A tyrosine on one of the target's strands lies against CDR1 of the starting nanobody, within a site that mixes nonpolar and charged side chains. The target is a DUF861 domain-containing protein from Rathayibacter sp. VKM Ac-2760.

Target sequence: MTPGTARDIEAEEIFVVLAGRATLTVGDAAPRTITTGDIVSFAEGDRTIWHVHETLRKFYAIRTTTDME

Starting nanobody: QVQLVESGGGLVQAGGSLRLSCAASGISSSVVYMAWYRQDPGKQRALVARIYDGGRALYDDSVKGRFTISRDNAKNTVHLQMNSLKPEDTAVYYCNAGFKGYFEDYWGQGTQVTVSS

Modelled complex:
Amino acid sequence: MTPGTARDIEAEEIFVVLAGRATLTVGDAAPRTITTGDIVSFAEGDRTIWHVHETLRKFYAIRTTTDME
Amino acid sequence: QVQLVESGGGLVQAGGSLRLSCAASGISSSVVYMAWYRQDPGKQRALVARIYDGGRALYDDSVKGRFTISRDNAKNTVHLQMNSLKPEDTAVYYCNAGFKGYFEDYWGQGTQVTVSS
């Protein structure tokens, strides 16, 4: 993810940050700054705001099935 | 070298339709997702729709029922069919994609959509 700000809607996902730095807000929760080694998970439908400070590289798994809906 | 190229933008009257296309090239692995974002003047870029490898689609509430995202598996191409367009849909639309084995996502250069009343 390149530097910048975006609003997103997430799938069920887990990822580990490989490089970079971003501030992530999930719903009404407090912003969280994430960087190398941080592990993040999303529930399906989470509304997020990303503020990417340094290009983010991540390794991720996304649930694409609908068995939990 | 991965490249995403958008097409299909333009000027249209309210109530009209447009179909956006985005073709990916320089890819040696399968698509995990393809998506459309839009950016209004002076605002953040925001998700419009995303389609995943299995064909599941996700839409922002403001476009549900009016926009349809689809993917051409044979061509690594994503489309956004935009119906019942409103002046509020005026924005630059960006293609976005993630691919298996790549640790960054990719963006197109954007295509302007202008909806006049």

Every structure and outcome here comes from computation, and none from experiment. Numbering runs sequentially along each chain and follows no antibody scheme. Each step edits the parent, meaning the best nanobody so far.

## Step 1: E104D

E104 in CDR3 rests against target T55 and R57 and forms a salt bridge with the latter. Predicted affinity after E104D is reduced, so the parent stays. The variant has no reliable pose. Aspartate keeps the charge, so the cost may lie in having less side chain to pack with.

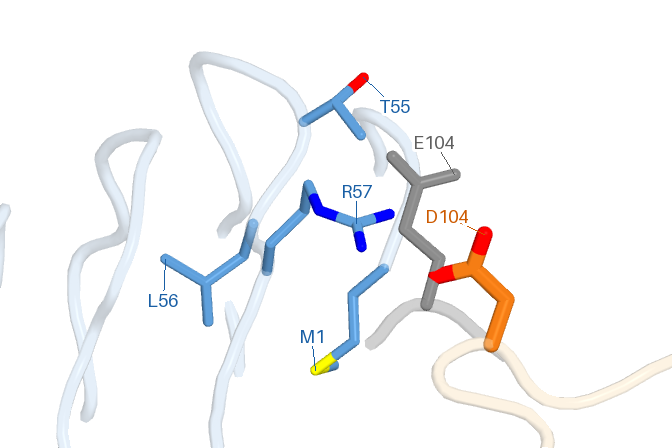
E104D near target M1, T55 and R57, with the old side chain gray, the new one orange and target residues blue. These views use one predicted model apiece and draw its polar contacts as dashes; the text counts only contacts that most of the models share.

## Step 2: R50N and D105W

R50 in CDR2 makes a salt bridge with target D8 and a hydrogen bond to the backbone of target I9, while D105 in CDR3 touches target M1. For this variant, the predicted strength of binding shrinks sharply, and both edits are dropped. Its contacts are uncertain. Asparagine cannot keep the salt bridge, but the bulky tryptophan may share the blame.

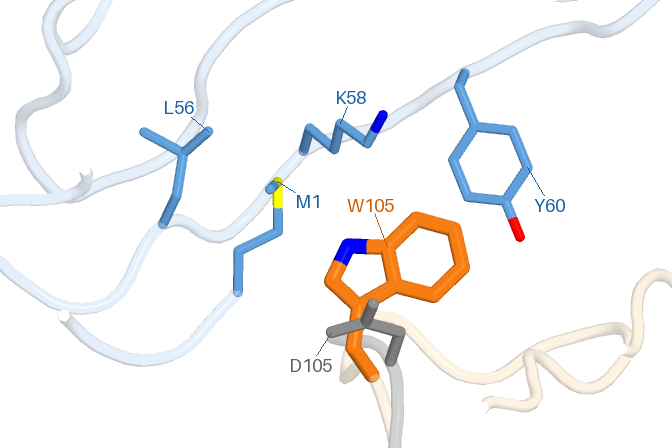
D105W laid onto the parent's pose, near target M1, K58 and Y60.

## Step 3: Y33D

Y33 in CDR1 lies against target Y60 and I62. The Y33D form is predicted to perform far worse than the parent and is discarded. It cannot be placed with confidence, but a small, charged side chain probably suits these largely nonpolar neighbours poorly.

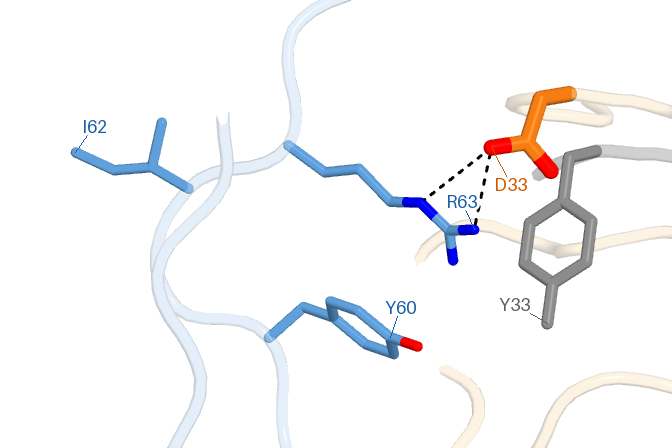
Y33D beside target Y60, I62 and R63.

## Step 4: Y33F and Y52W

Y33 touches target Y60 and I62, and Y52 in CDR2 covers target A11, I62 and T64. Computed affinity after these edits is greatly reduced, and neither is kept. No dependable pose emerges. Both positions stay aromatic, so the missing hydroxyls or the larger ring at 52 could be responsible.

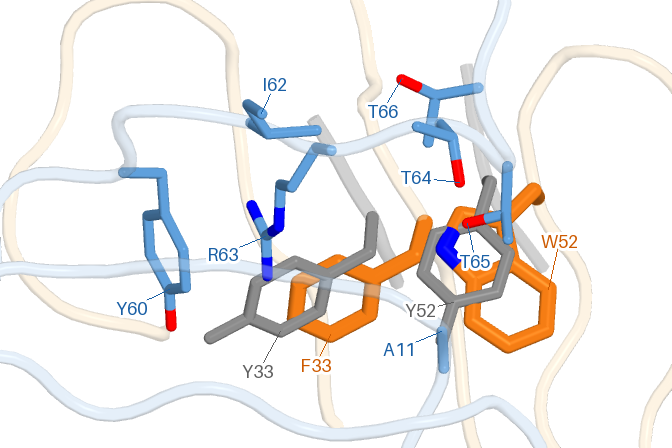
Y33F and Y52W among target A11, Y60, I62 and T64.

## Step 5: D105S

The binder's D105 sits against target M1. With D105S, the modelled strength of binding shrinks, and the parent stands. The serine's contacts cannot be trusted, though the result suggests that the carboxylate offers something a small neutral group does not.

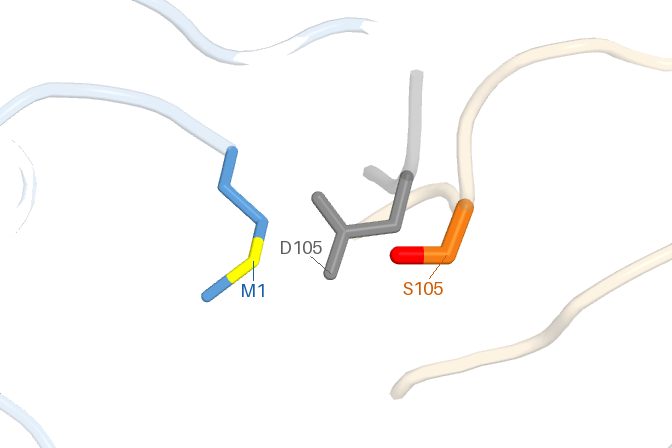
D105S next to target M1.

## Step 6: F103H and D105H

F103 in CDR3 nestles among target L18, R57, K58 and F59, and its backbone hydrogen-bonds to that of K58. D105 touches target M1. The double histidine form is predicted to perform far worse than the parent and is set aside. Its placement is unresolved. A polar ring may fit poorly where phenylalanine sits, although either edit could cause the loss.

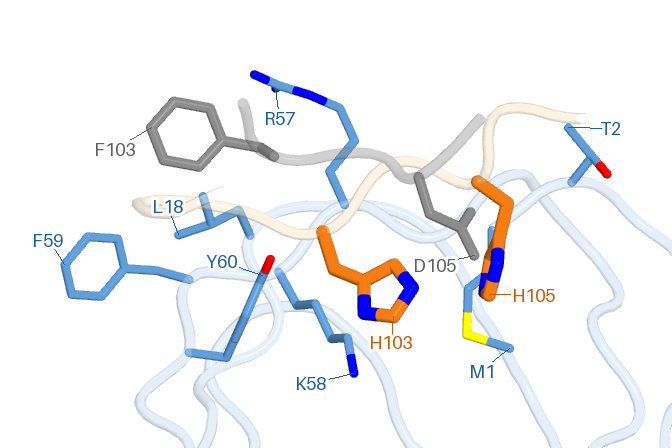
F103H and D105H laid onto the parent's pose, near target M1, L18, K58 and F59.

## Step 7: F103R and D105H

These edits again replace the binder's ring beside target L18 and F59 and its aspartate beside target M1. Expected affinity is much reduced, so the parent remains. There is no convincing pose to read. Arginine might be repelled by target R57 and K58, but D105H prevents a separate judgement.

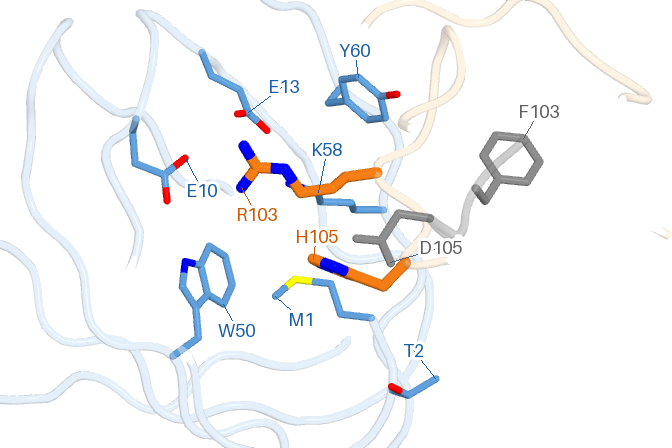
F103R and D105H laid onto the parent's pose, near target M1, E13, K58 and Y60.

## Step 8: G98F and F99S

G98 and F99 in CDR3 each only graze target Y60. For this variant, the computed strength of binding shrinks, and the pair is dropped. The new contacts are unknown, and the slight old ones do not explain the loss. F99 may help shape the loop.

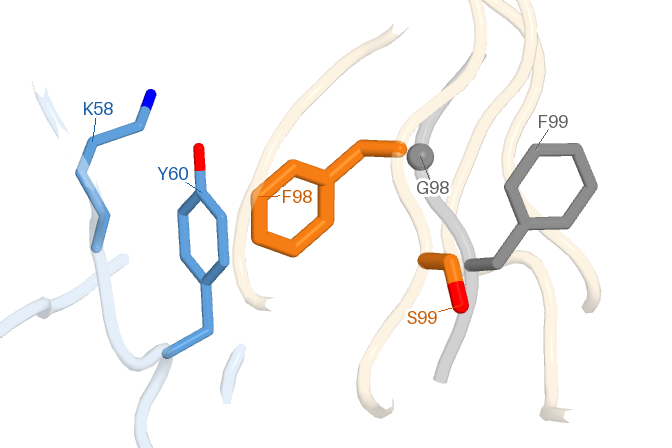
G98F and F99S near target K58 and Y60.

## Step 9: L58Y

L58 in CDR2 leans on target I9. The L58Y form is predicted to perform on a par with the parent and is not adopted. Tyrosine keeps the I9 contact, reaches target A11 and E44, and hydrogen-bonds to E44. The cost of stripping water from these polar groups may offset the added contacts.

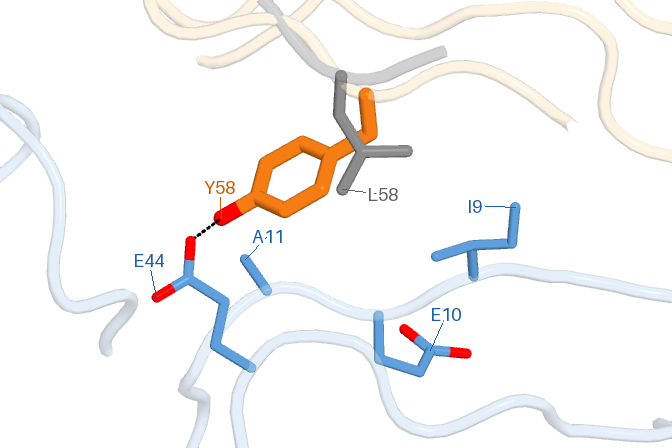
L58Y beside target I9, A11 and E44.

## Step 10: R50Y

The binder's R50 pairs with target D8 and bonds to the backbone of target I9. Predicted affinity after R50Y is greatly reduced, so arginine stays. Although the variant has no trustworthy pose, this single edit suggests that a neutral ring cannot replace arginine's charge and hydrogen bonding.

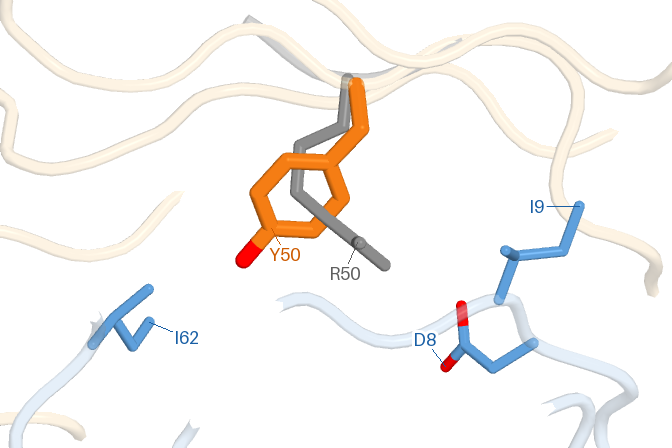
R50Y laid onto the parent's pose, near target D8, I9 and I62.

## Step 11: G98F and E104L

G98 scarcely reaches target Y60, while E104 touches target T55 and forms its salt bridge with target R57. For this variant, the predicted strength of binding grows, and it becomes the parent.

F98 now lies against target K58 and Y60, and L104 against target M1 and R57. Binder Y102 gains a backbone hydrogen bond to target R57, while binder Y52 loses target I62 and binder F103 loses target R57. Added nonpolar packing plausibly outweighs the lost salt bridge, though neither edit can be credited alone. G98F also appears in step 8, so its companion edit seems to matter.

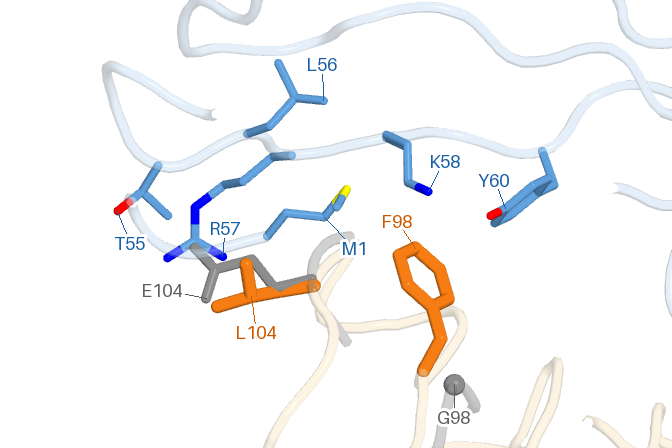
G98F and E104L among target M1, R57, K58 and Y60.

## Step 12: F98V and F103D

F98 contacts target K58 and Y60. F103 contacts target L18, K58 and F59 and bonds to the K58 backbone. The edited form is predicted to perform far worse than the parent and is rejected.

V98 only brushes target R63, and D103 forms a salt bridge with target R57. Binder V32 and Y33 lose target Y60, and binder D60 loses target I9. One new charge pair apparently cannot make up for two rings and the wider loss of packing.

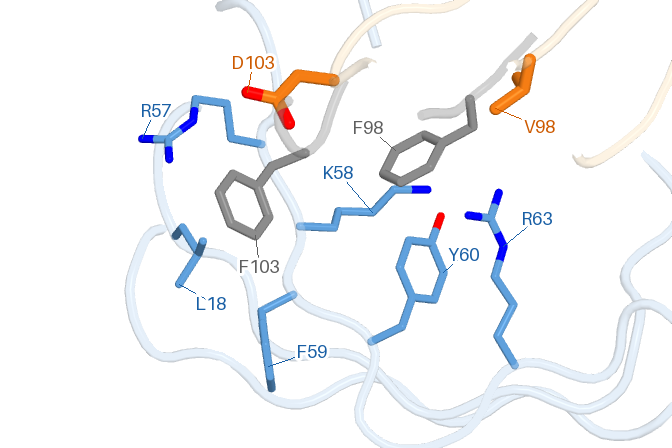
F98V and F103D with target L18, R57, K58, F59, Y60 and R63.

## Step 13: D105L

In this parent, D105 both touches target M1 and hydrogen-bonds to its backbone. Modelled affinity after D105L is sharply reduced, and aspartate is retained. The leucine cannot be located reliably. Its side chain offers no hydrogen bond, which, together with step 5, suggests a preference for the carboxylate.

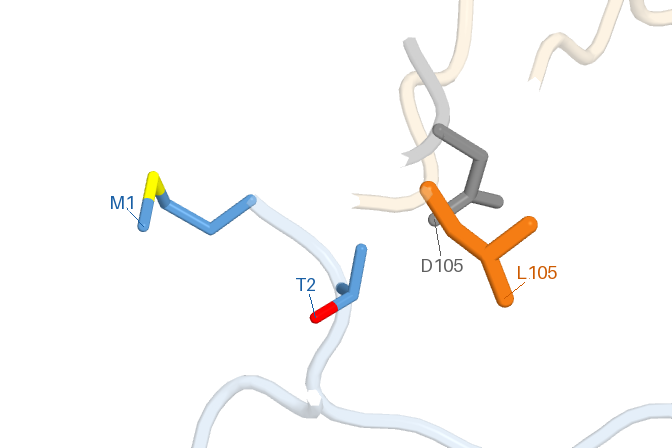
D105L beside target M1 and T2.

## Step 14: V32L

V32 in CDR1 rests on target Y60. For the V32L variant, the computed strength of binding grows, and the edit carries forward into the parent. L32 touches the same tyrosine, so no new partner explains the gain. The longer side chain may simply fit the ring more closely.

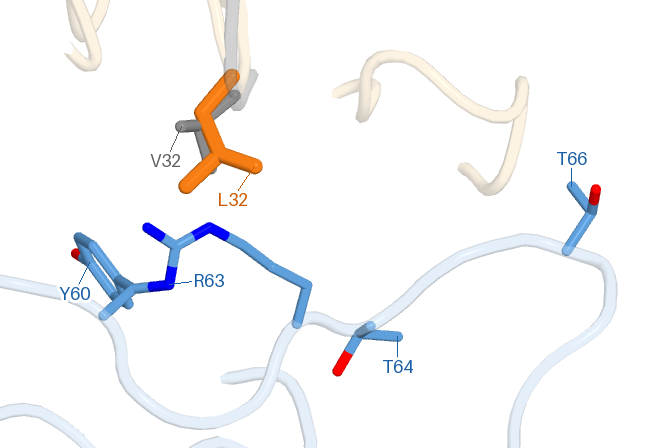
V32L near target Y60, R63 and T64.

## Step 15: F103L

The binder's F103 meets target L18, K58 and F59, with a backbone hydrogen bond to K58. The F103L form is predicted to perform worse than the parent and is not kept. Leucine preserves that bond and the K58 and F59 contacts but misses L18, and binder F98 loses target K58. Nonpolar character alone seems insufficient without the ring's reach.

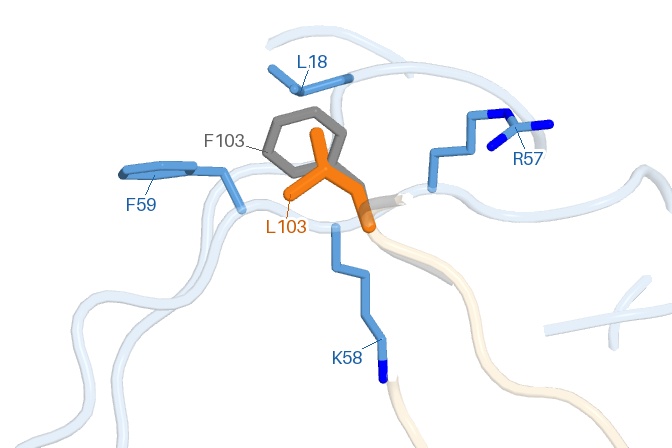
F103L among target L18, K58 and F59.

## Step 16: Y52F and F98A

Y52 now touches target A11 and hydrogen-bonds to target E13, while F98 covers target K58 and Y60. Expected affinity after these edits is greatly reduced, leaving the parent in place. The pose is uncertain. One edit removes a bonding hydroxyl and the other a packing ring, and either could account for the decline.

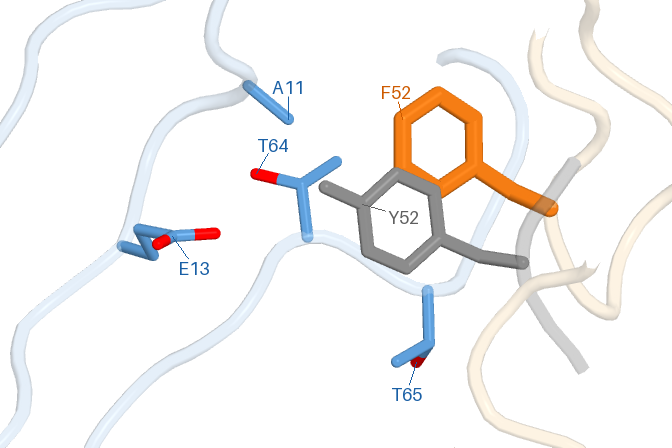
Y52F near target A11, E13 and T64.

## Step 17: R50D and Y52N

R50 engages target D8 and the I9 backbone, and Y52 engages target A11 and E13. For this variant, the predicted strength of binding shrinks steeply, and both edits are discarded. No clear pose results. Aspartate probably repels target D8, and asparagine may be too short to replace tyrosine, but the effects cannot be separated.

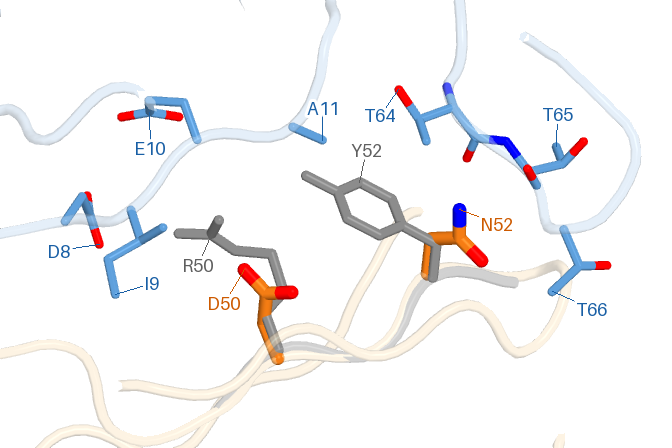
R50D and Y52N laid onto the parent's pose, near target D8, I9 and A11.

## The resulting design

The best design comes from step 14 and carries V32L, G98F and E104L. It is predicted to bind far better than the starting nanobody, with moderate confidence in the modelled interface.

Final sequence: QVQLVESGGGLVQAGGSLRLSCAASGISSSVLYMAWYRQDPGKQRALVARIYDGGRALYDDSVKGRFTISRDNAKNTVHLQMNSLKPEDTAVYYCNAFFKGYFLDYWGQGTQVTVSS

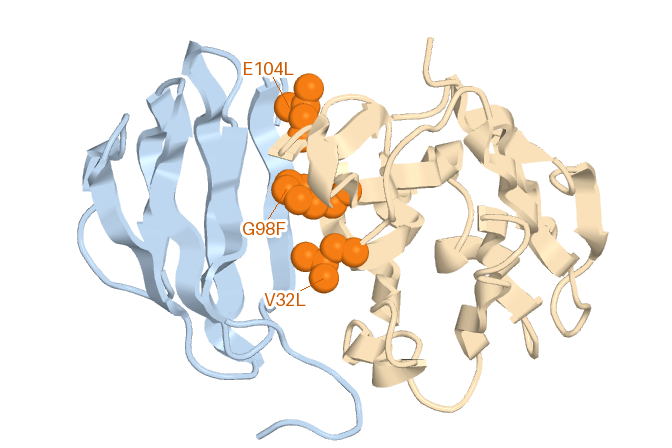
The whole final complex, with the target pale blue, the binder pale orange and side chains that differ from the start as orange spheres.

## What this target wants

The predictions favor generous nonpolar packing along the target strand from R57 to Y60. On the binder, that means leucine at 32 and tyrosine at 33 against target Y60, and phenylalanine at 103 reaching target L18 and F59. Phenylalanine at 98 and leucine at 104 extend this packing, though their benefit is seen only as a pair.

They also favor keeping specific polar partners: binder R50 with target D8, and binder D105 with the backbone of target M1. Tyrosine at 52 looks worth keeping, but it is only ever changed alongside another residue. Binder position 58 accepts leucine or tyrosine. The framework's contacts with target R7 and D8 are present in both the starting and final designs and remain untested.

The predictions argue against removing the charge at binder position 50 or 105, putting aspartate at 33, or giving up the phenyl ring at 103. They also discourage trading aromatic packing for a new salt bridge, or counting an extra hydrogen bond as a gain in itself.